# Nanobody substitutions against an excisionase-family DNA-binding protein

Target, an excisionase-family DNA-binding protein from Desulfovibrionaceae: MSDTSKQPRLLTVREVADTLRVHRRTAYRLITRGDIKAIKIGTQWRVLEEALLDFIASGWKDAAHRPKPEKGPRQLRLPLDEE

Starting nanobody, numbered sequentially: QVQLVESGGGLVQPGGSLRLSCAASGFTFDGYDIAAMGWFRQAPGQGLEAVAAIALGSGLTWYADSVKGRFTISRDNSKNTLYLQMNSLRAEDTAVYYCAARPADDDPSEEPIIYWGQGTLVTVSS

Here is the predicted structure of the unmutated complex.
Amino acid sequence: MSDTSKQPRLLTVREVADTLRVHRRTAYRLITRGDIKAIKIGTQWRVLEEALLDFIASGWKDAAHRPKPEKGPRQLRLPLDEE
Amino acid sequence: QVQLVESGGGLVQPGGSLRLSCAASGFTFDGYDIAAMGWFRQAPGQGLEAVAAIALGSGLTWYADSVKGRFTISRDNSKNTLYLQMNSLRAEDTAVYYCAARPADDDPSEEPIIYWGQGTLVTVSS
């Protein structure tokens, strides 16, 4: 079901940071670099909730297509990575 | 250290339902160590497919188009457990399902680090 009756929610930089669990400085950088689509209202940035969802989805989809990560835990438990 | 243990897989008829569980340890859902969790699957002879994700900081959820309306991702912070409710199952949903967690990182636009579970087999067969 499409929720067309639910208007897009606009998120602040702090809410983006909380959602992604990053420092506010990082969320601000992602927004100003254009990594997350946003609009500026006066001096304040606002992010459509769907734009944040698209950012999260892109990272999740990319993980499915990537080779084993270069840092942190290895993907040794995935059947396709090992003999 | 992060560990993810899936359960709930099995054999089910088309149109049926299953609920997968992923018991997490080494972090808490309300802590800041892990930013997102979700499910991937791999069908026989196919590549890995992202199924669903939830941002632990807000509860915002994402679903692949192939499962929207049929699958629901959820979590119970008190049990430190992630769930995937799978309804209206089809033969093409047959796969090994993996629980996964993405740690919080300093630059989420870079290549993600993923913790993986061992997988649980779901077979949908008439």

The site was largely helical. Binder CDR1 and CDR2 met target loop residue R21, CDR3 reached target R29 and R66, and both framework and CDR residues surrounded target W60. All structures and binding outcomes here were computed, not measured.

## A to P at position 36, G to A at 38, L to I at 56, S to D at 58

Once these substitutions were in place, predicted affinity was far lower than for the starting design, the first incumbent. No reliable pose emerged. Binder S58 had hydrogen-bonded to target T19, but no single substitution could be blamed.

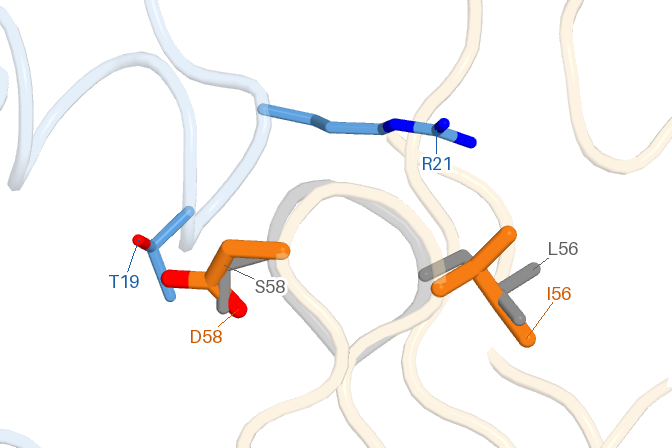
S to D at position 58 and L to I at 56, overlaid on the earlier pose (old side chains gray, new orange), with target T19 and R21 (blue). Each close-up shows one of several predicted models, with close polar atoms joined by dashes; some don't hold up in repeat predictions, and the text doesn't count them.

## S to D at position 109, I to F at 114

With this pair, modelled binding came out stronger, and the candidate became the incumbent. Binder D109 formed salt bridges with target R29 and R33, which serine could not. Binder F114 kept isoleucine's contact with target A63 and added W60. Charge pairing, aromatic packing or both may have helped.

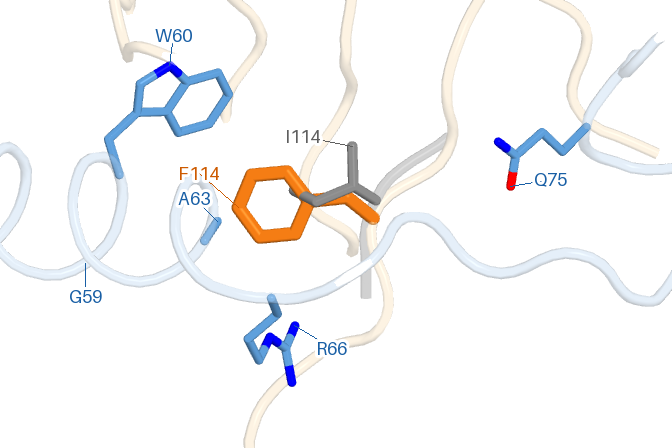
I to F at position 114, with target G59, W60, A63, R66 and Q75.

## I to W at position 34

Relative to the incumbent, predicted binding deteriorated sharply. Binder W34 retained the backbone hydrogen bond to target R21, but binder F29 lost its own, and binder D109 lost its bridge to target R29. The bulky ring may have disturbed CDR1.

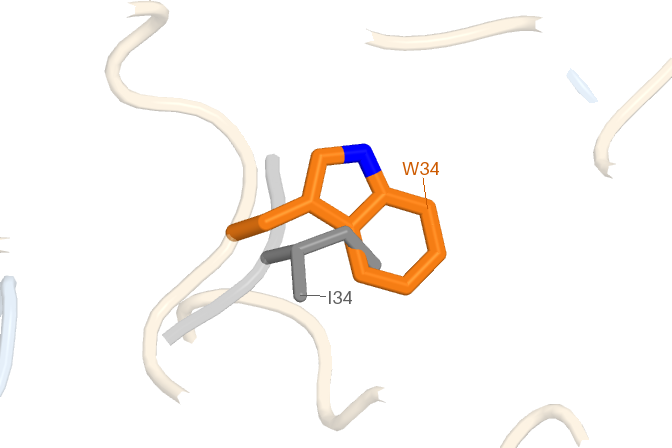
I to W at position 34.

## A to S at position 36

Once serine was present, computed affinity was far higher, and the substitution was carried forward. Alanine had only grazed target W60, whereas serine packed against it and formed a hydrogen bond, the likely source of the gain. Binder D109 lost its bridge to target R29, suggesting that bridge was dispensable.

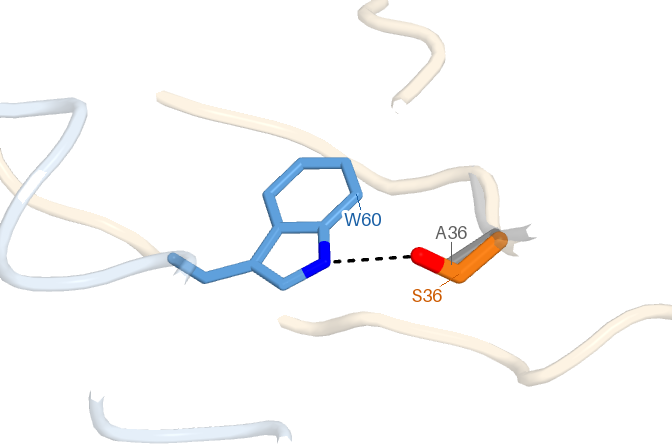
A to S at position 36, with target W60.

## I to V at position 34, S to A at 36

With both substitutions, predicted binding came out much weaker than the incumbent's. Binder V34 preserved the backbone bond to target R21, while binder A36 gave up the hydrogen bond and packing with target W60. Losing the hydroxyl probably mattered, although valine's effect was not isolated.

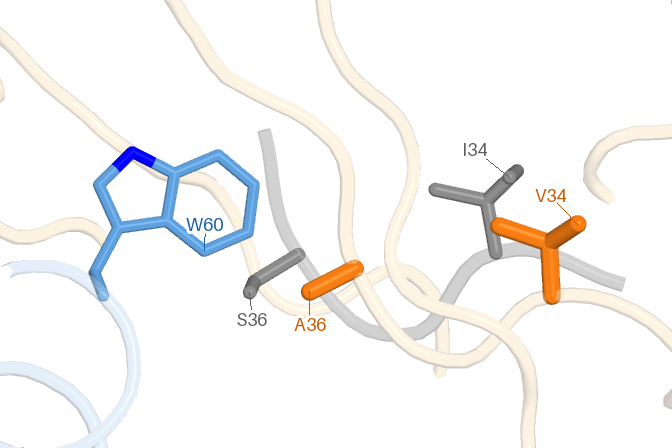
I to V at position 34 and S to A at 36, with target W60.

## Y to D at position 32, I to W at 34

Against the incumbent, modelled binding deteriorated greatly. Binder Y32 had rested against target R21, which aspartate scarcely reached despite its complementary charge. Binder W34 kept its backbone bond, but had already been unfavorable alone.

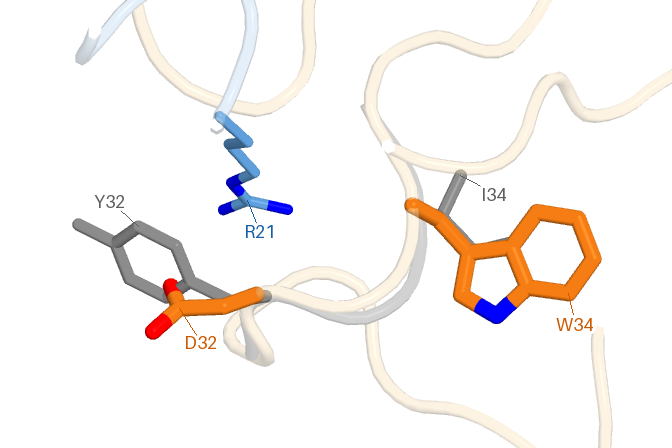
Y to D at position 32 and I to W at 34, with target R21.

## A to P at position 100, F to V at 114

Once both were introduced, expected affinity fell far below the incumbent's, and the pose was uncertain. Both original residues had contacted target W60. Proline's backbone constraint or valine's shorter reach may have disrupted that packing.

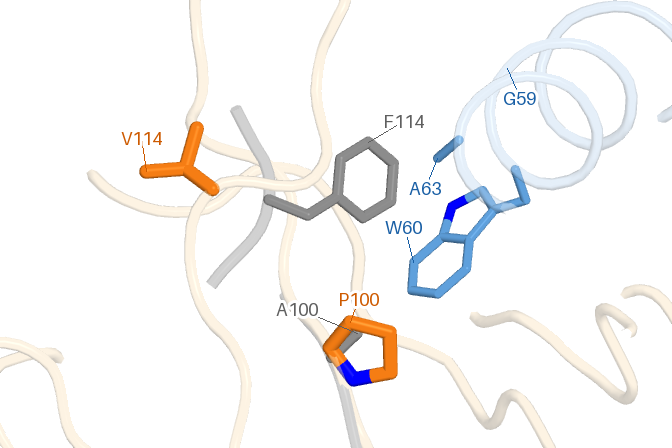
A to P at position 100 and F to V at 114, overlaid on the earlier pose, with target G59, W60 and A63.

## A to K at position 35, E to A at 111

With this pair, computed binding came out far weaker than the incumbent's. Binder K35 gained packing against target L20 and R21, but binder A111 could not sustain the salt bridge to target R66. Binder D106 also lost a hydrogen bond to target T26. These polar losses may have outweighed the added packing.

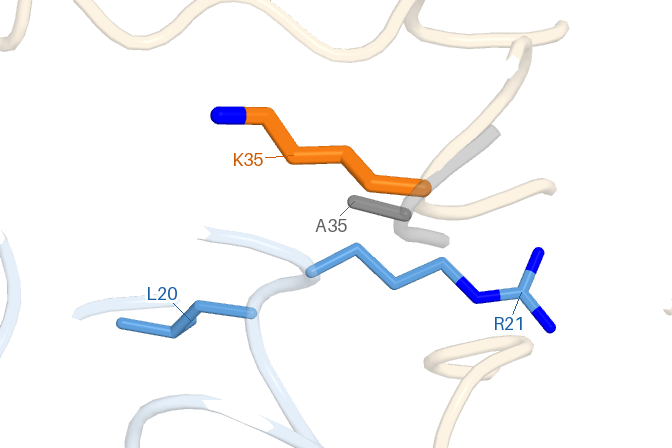
A to K at position 35, with target L20 and R21.

## Y to P at position 32, W to Y at 62

Predicted binding remained about level with that of the incumbent, which was retained. Binder P32 only brushed target R21, and binder Y62 kept target A57 and K61 but lost L53. Those losses seemed tolerable, or were offset by new packing between binder P108 and target R33.

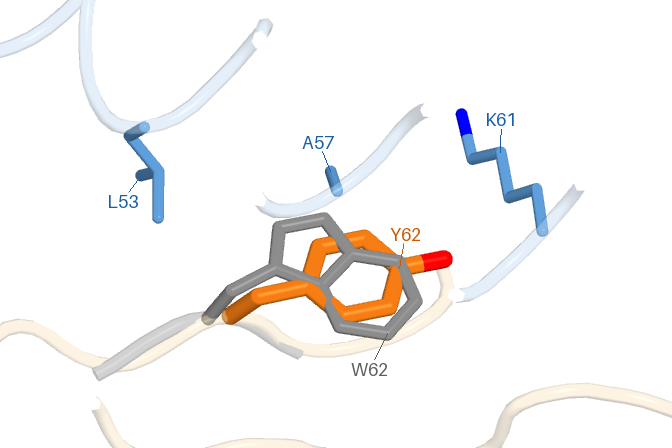
W to Y at position 62, with target L53, A57 and K61.

## W to G at position 62

Once glycine was in place, predicted affinity was far lower than the incumbent's, with no dependable pose. Tryptophan had covered target L53, A57 and K61, suggesting that this helical face needed a substantial side chain against it.

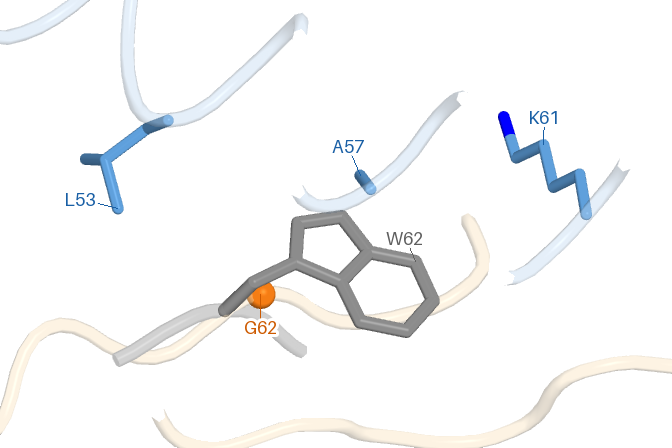
W to G at position 62, with target L53, A57 and K61.

## L to Q at position 56, G to L at 57

With these substitutions, modelled binding came out much weaker than the incumbent's, and the candidate could not be placed reliably. The backbone of binder L56 had bonded to target R21, and either change might have distorted that stretch of CDR2.

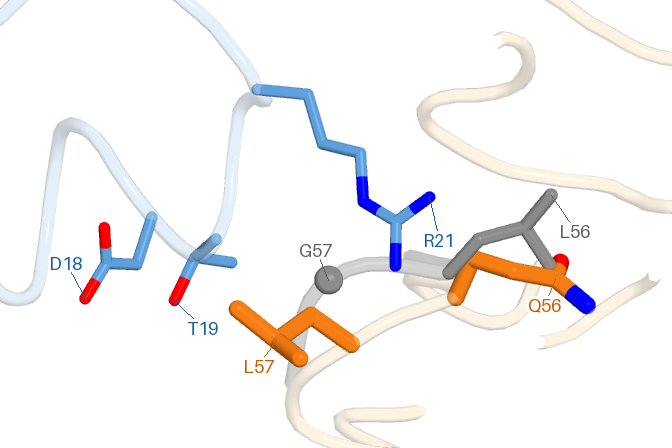
L to Q at position 56 and G to L at 57, with target D18, T19 and R21.

## W to Y at position 62, D to L at 106

Relative to the incumbent, computed binding deteriorated severely. Binder L106 lacked aspartate's hydrogen bonds to target T26 and the H23 backbone. The pose shifted, and binder E111 lost its bridge to target R66. Since binder Y62 had appeared tolerable earlier, leucine was the likelier cause.

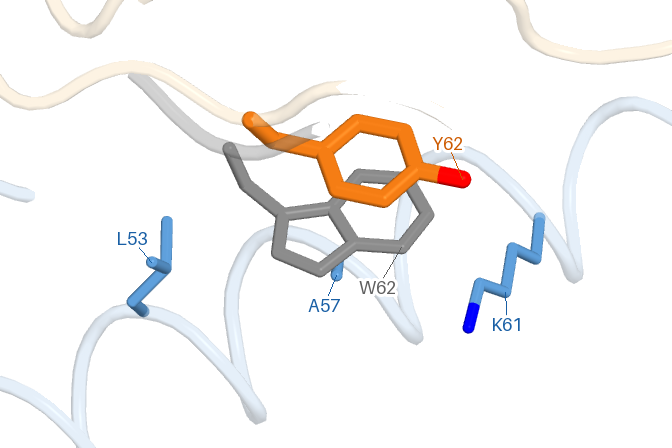
W to Y at position 62, with target L53, A57 and K61.

## E to Y at position 111, F to Y at 114

Once both tyrosines were present, expected affinity was far below the incumbent's. Binder Y111 lost the bridge to target R66, and binder Y114 left target W60 and A63 for R74. Its added hydroxyl may have suited the nonpolar patch poorly, though the two effects were not separated.

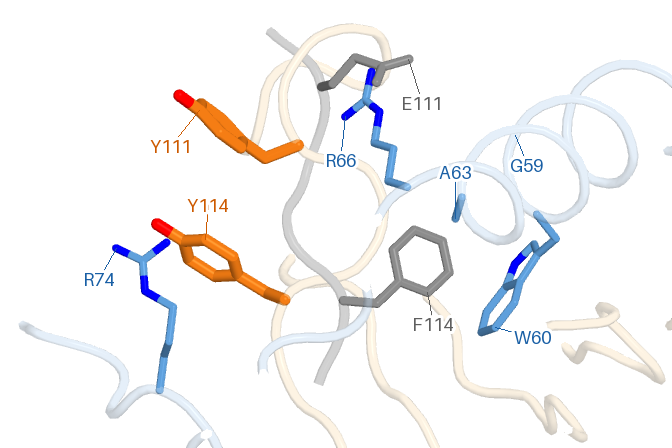
E to Y at position 111 and F to Y at 114, with target W60, A63, R66 and R74.

## D to L at position 30, R to K at 102, D to S at 105, Y to D at 115

With these substitutions, predicted binding came out stronger than the incumbent's, and all were carried forward. Binder K102 lay against target W60, which arginine had only skimmed, plausibly through its flexible aliphatic chain. Binder positions 30 and 105 stayed peripheral, and 115 made no persistent contact. Credit could not be assigned individually.

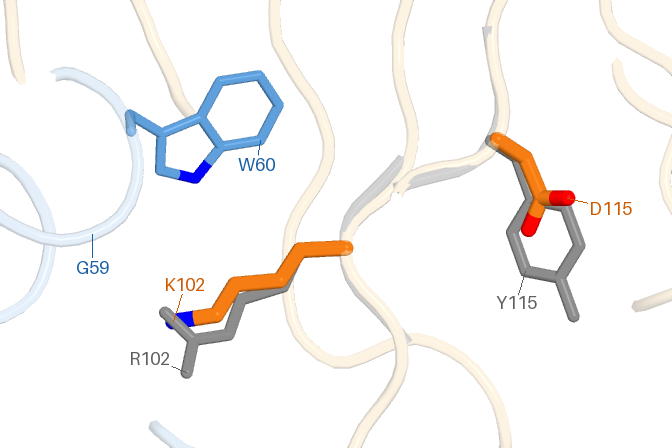
R to K at position 102 and Y to D at 115, with target G59 and W60.

## L to N at position 60, S to W at 105, D to M at 106, P to K at 108

Against the new incumbent, modelled binding deteriorated greatly, leaving no trustworthy pose. Binder L60 had packed against target E49, L52 and L53, and binder P108 against target R29, L30 and R33. Polar replacements there, or loss of binder D106's hydrogen bonds, could have contributed.

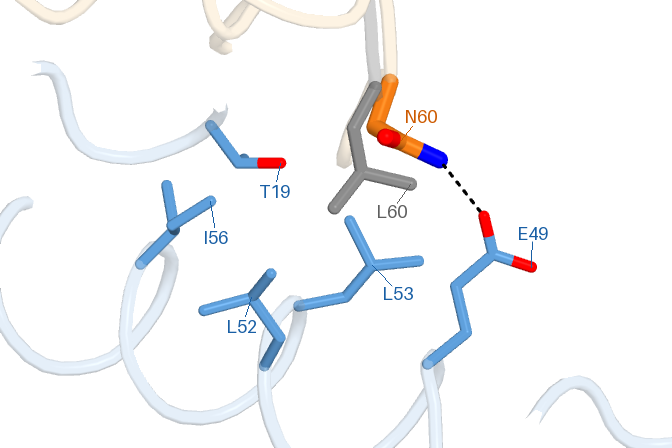
L to N at position 60, with target E49, L52 and L53.

## L to D at position 30, S to F at 36, G to A at 57, W to Y at 62

Once these were introduced, computed affinity was lower than the incumbent's. Binder F36 traded the hydrogen bond for broader packing against target L20, I56 and W60. Binder A57 gained contact with target R21, but its neighbors L56 and S58 lost their hydrogen bonds. Extra packing apparently did not compensate.

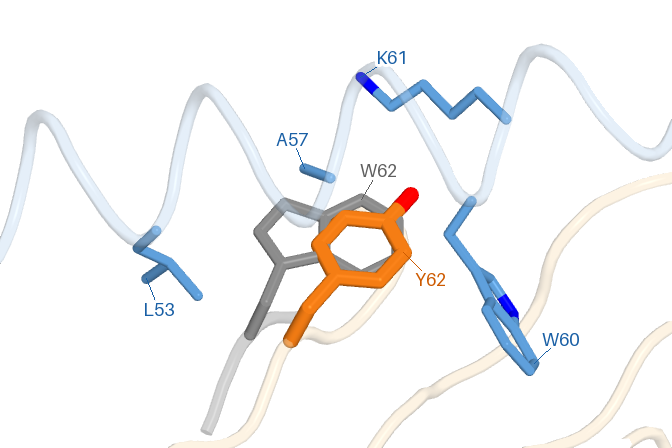
W to Y at position 62, with target L53, A57, W60 and K61.

## A to G at position 104, S to D at 105

With this pair, predicted binding came out weaker than the incumbent's. Both positions touched the target only lightly before and after, so the contacts did not explain the decline.

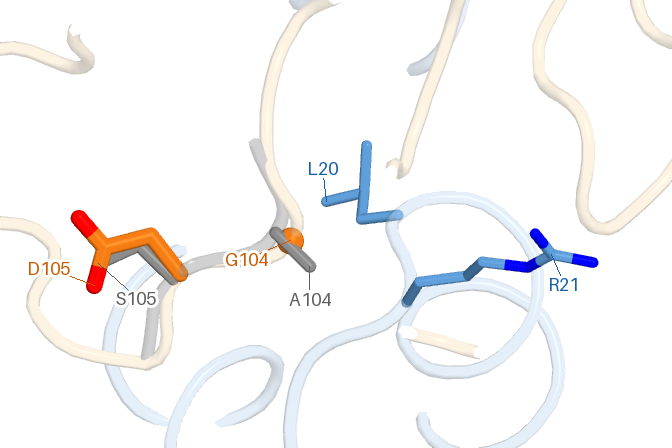
A to G at position 104 and S to D at 105, with target L20 and R21.

## Final design and target preferences

The best candidate carried L30, S36, K102, S105, D109, F114 and D115, and was predicted to bind far more strongly than the start, with a confidently modelled interface.

Final sequence: QVQLVESGGGLVQPGGSLRLSCAASGFTFLGYDIASMGWFRQAPGQGLEAVAAIALGSGLTWYADSVKGRFTISRDNSKNTLYLQMNSLRAEDTAVYYCAAKPASDDPDEEPIFDWGQGTLVTVSS

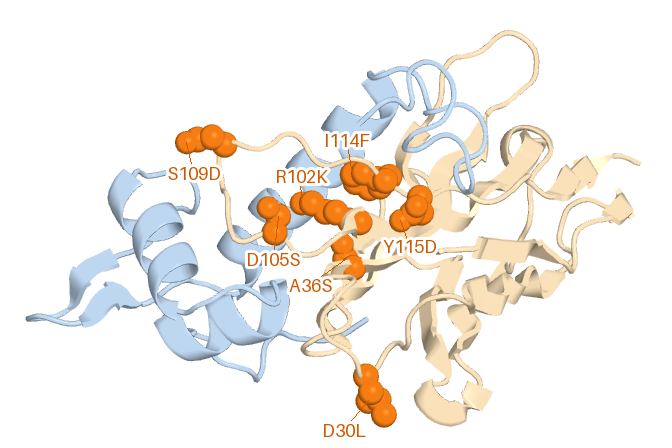
The final complex, with the target pale blue, the binder pale orange and side chains differing from the start as orange spheres.

The predictions favored surrounding target W60 with a small hydrogen-bonding side chain at binder position 36, phenylalanine at 114 and possibly lysine at 102. They also favored acidic binder residues at 106, 109 and 111, facing target H23 and T26, R33, and R66, respectively. Binder L60 and an aromatic residue at 62 covered a target helix, while CDR1 and CDR2 backbones held target R21.

The predictions most clearly disfavored tryptophan at binder position 34, alanine at 36 and glycine at 62. Combined substitutions also argued against valine or tyrosine at 114, and against exchanging hydrogen bonds or the salt bridge to target R66 for bulk.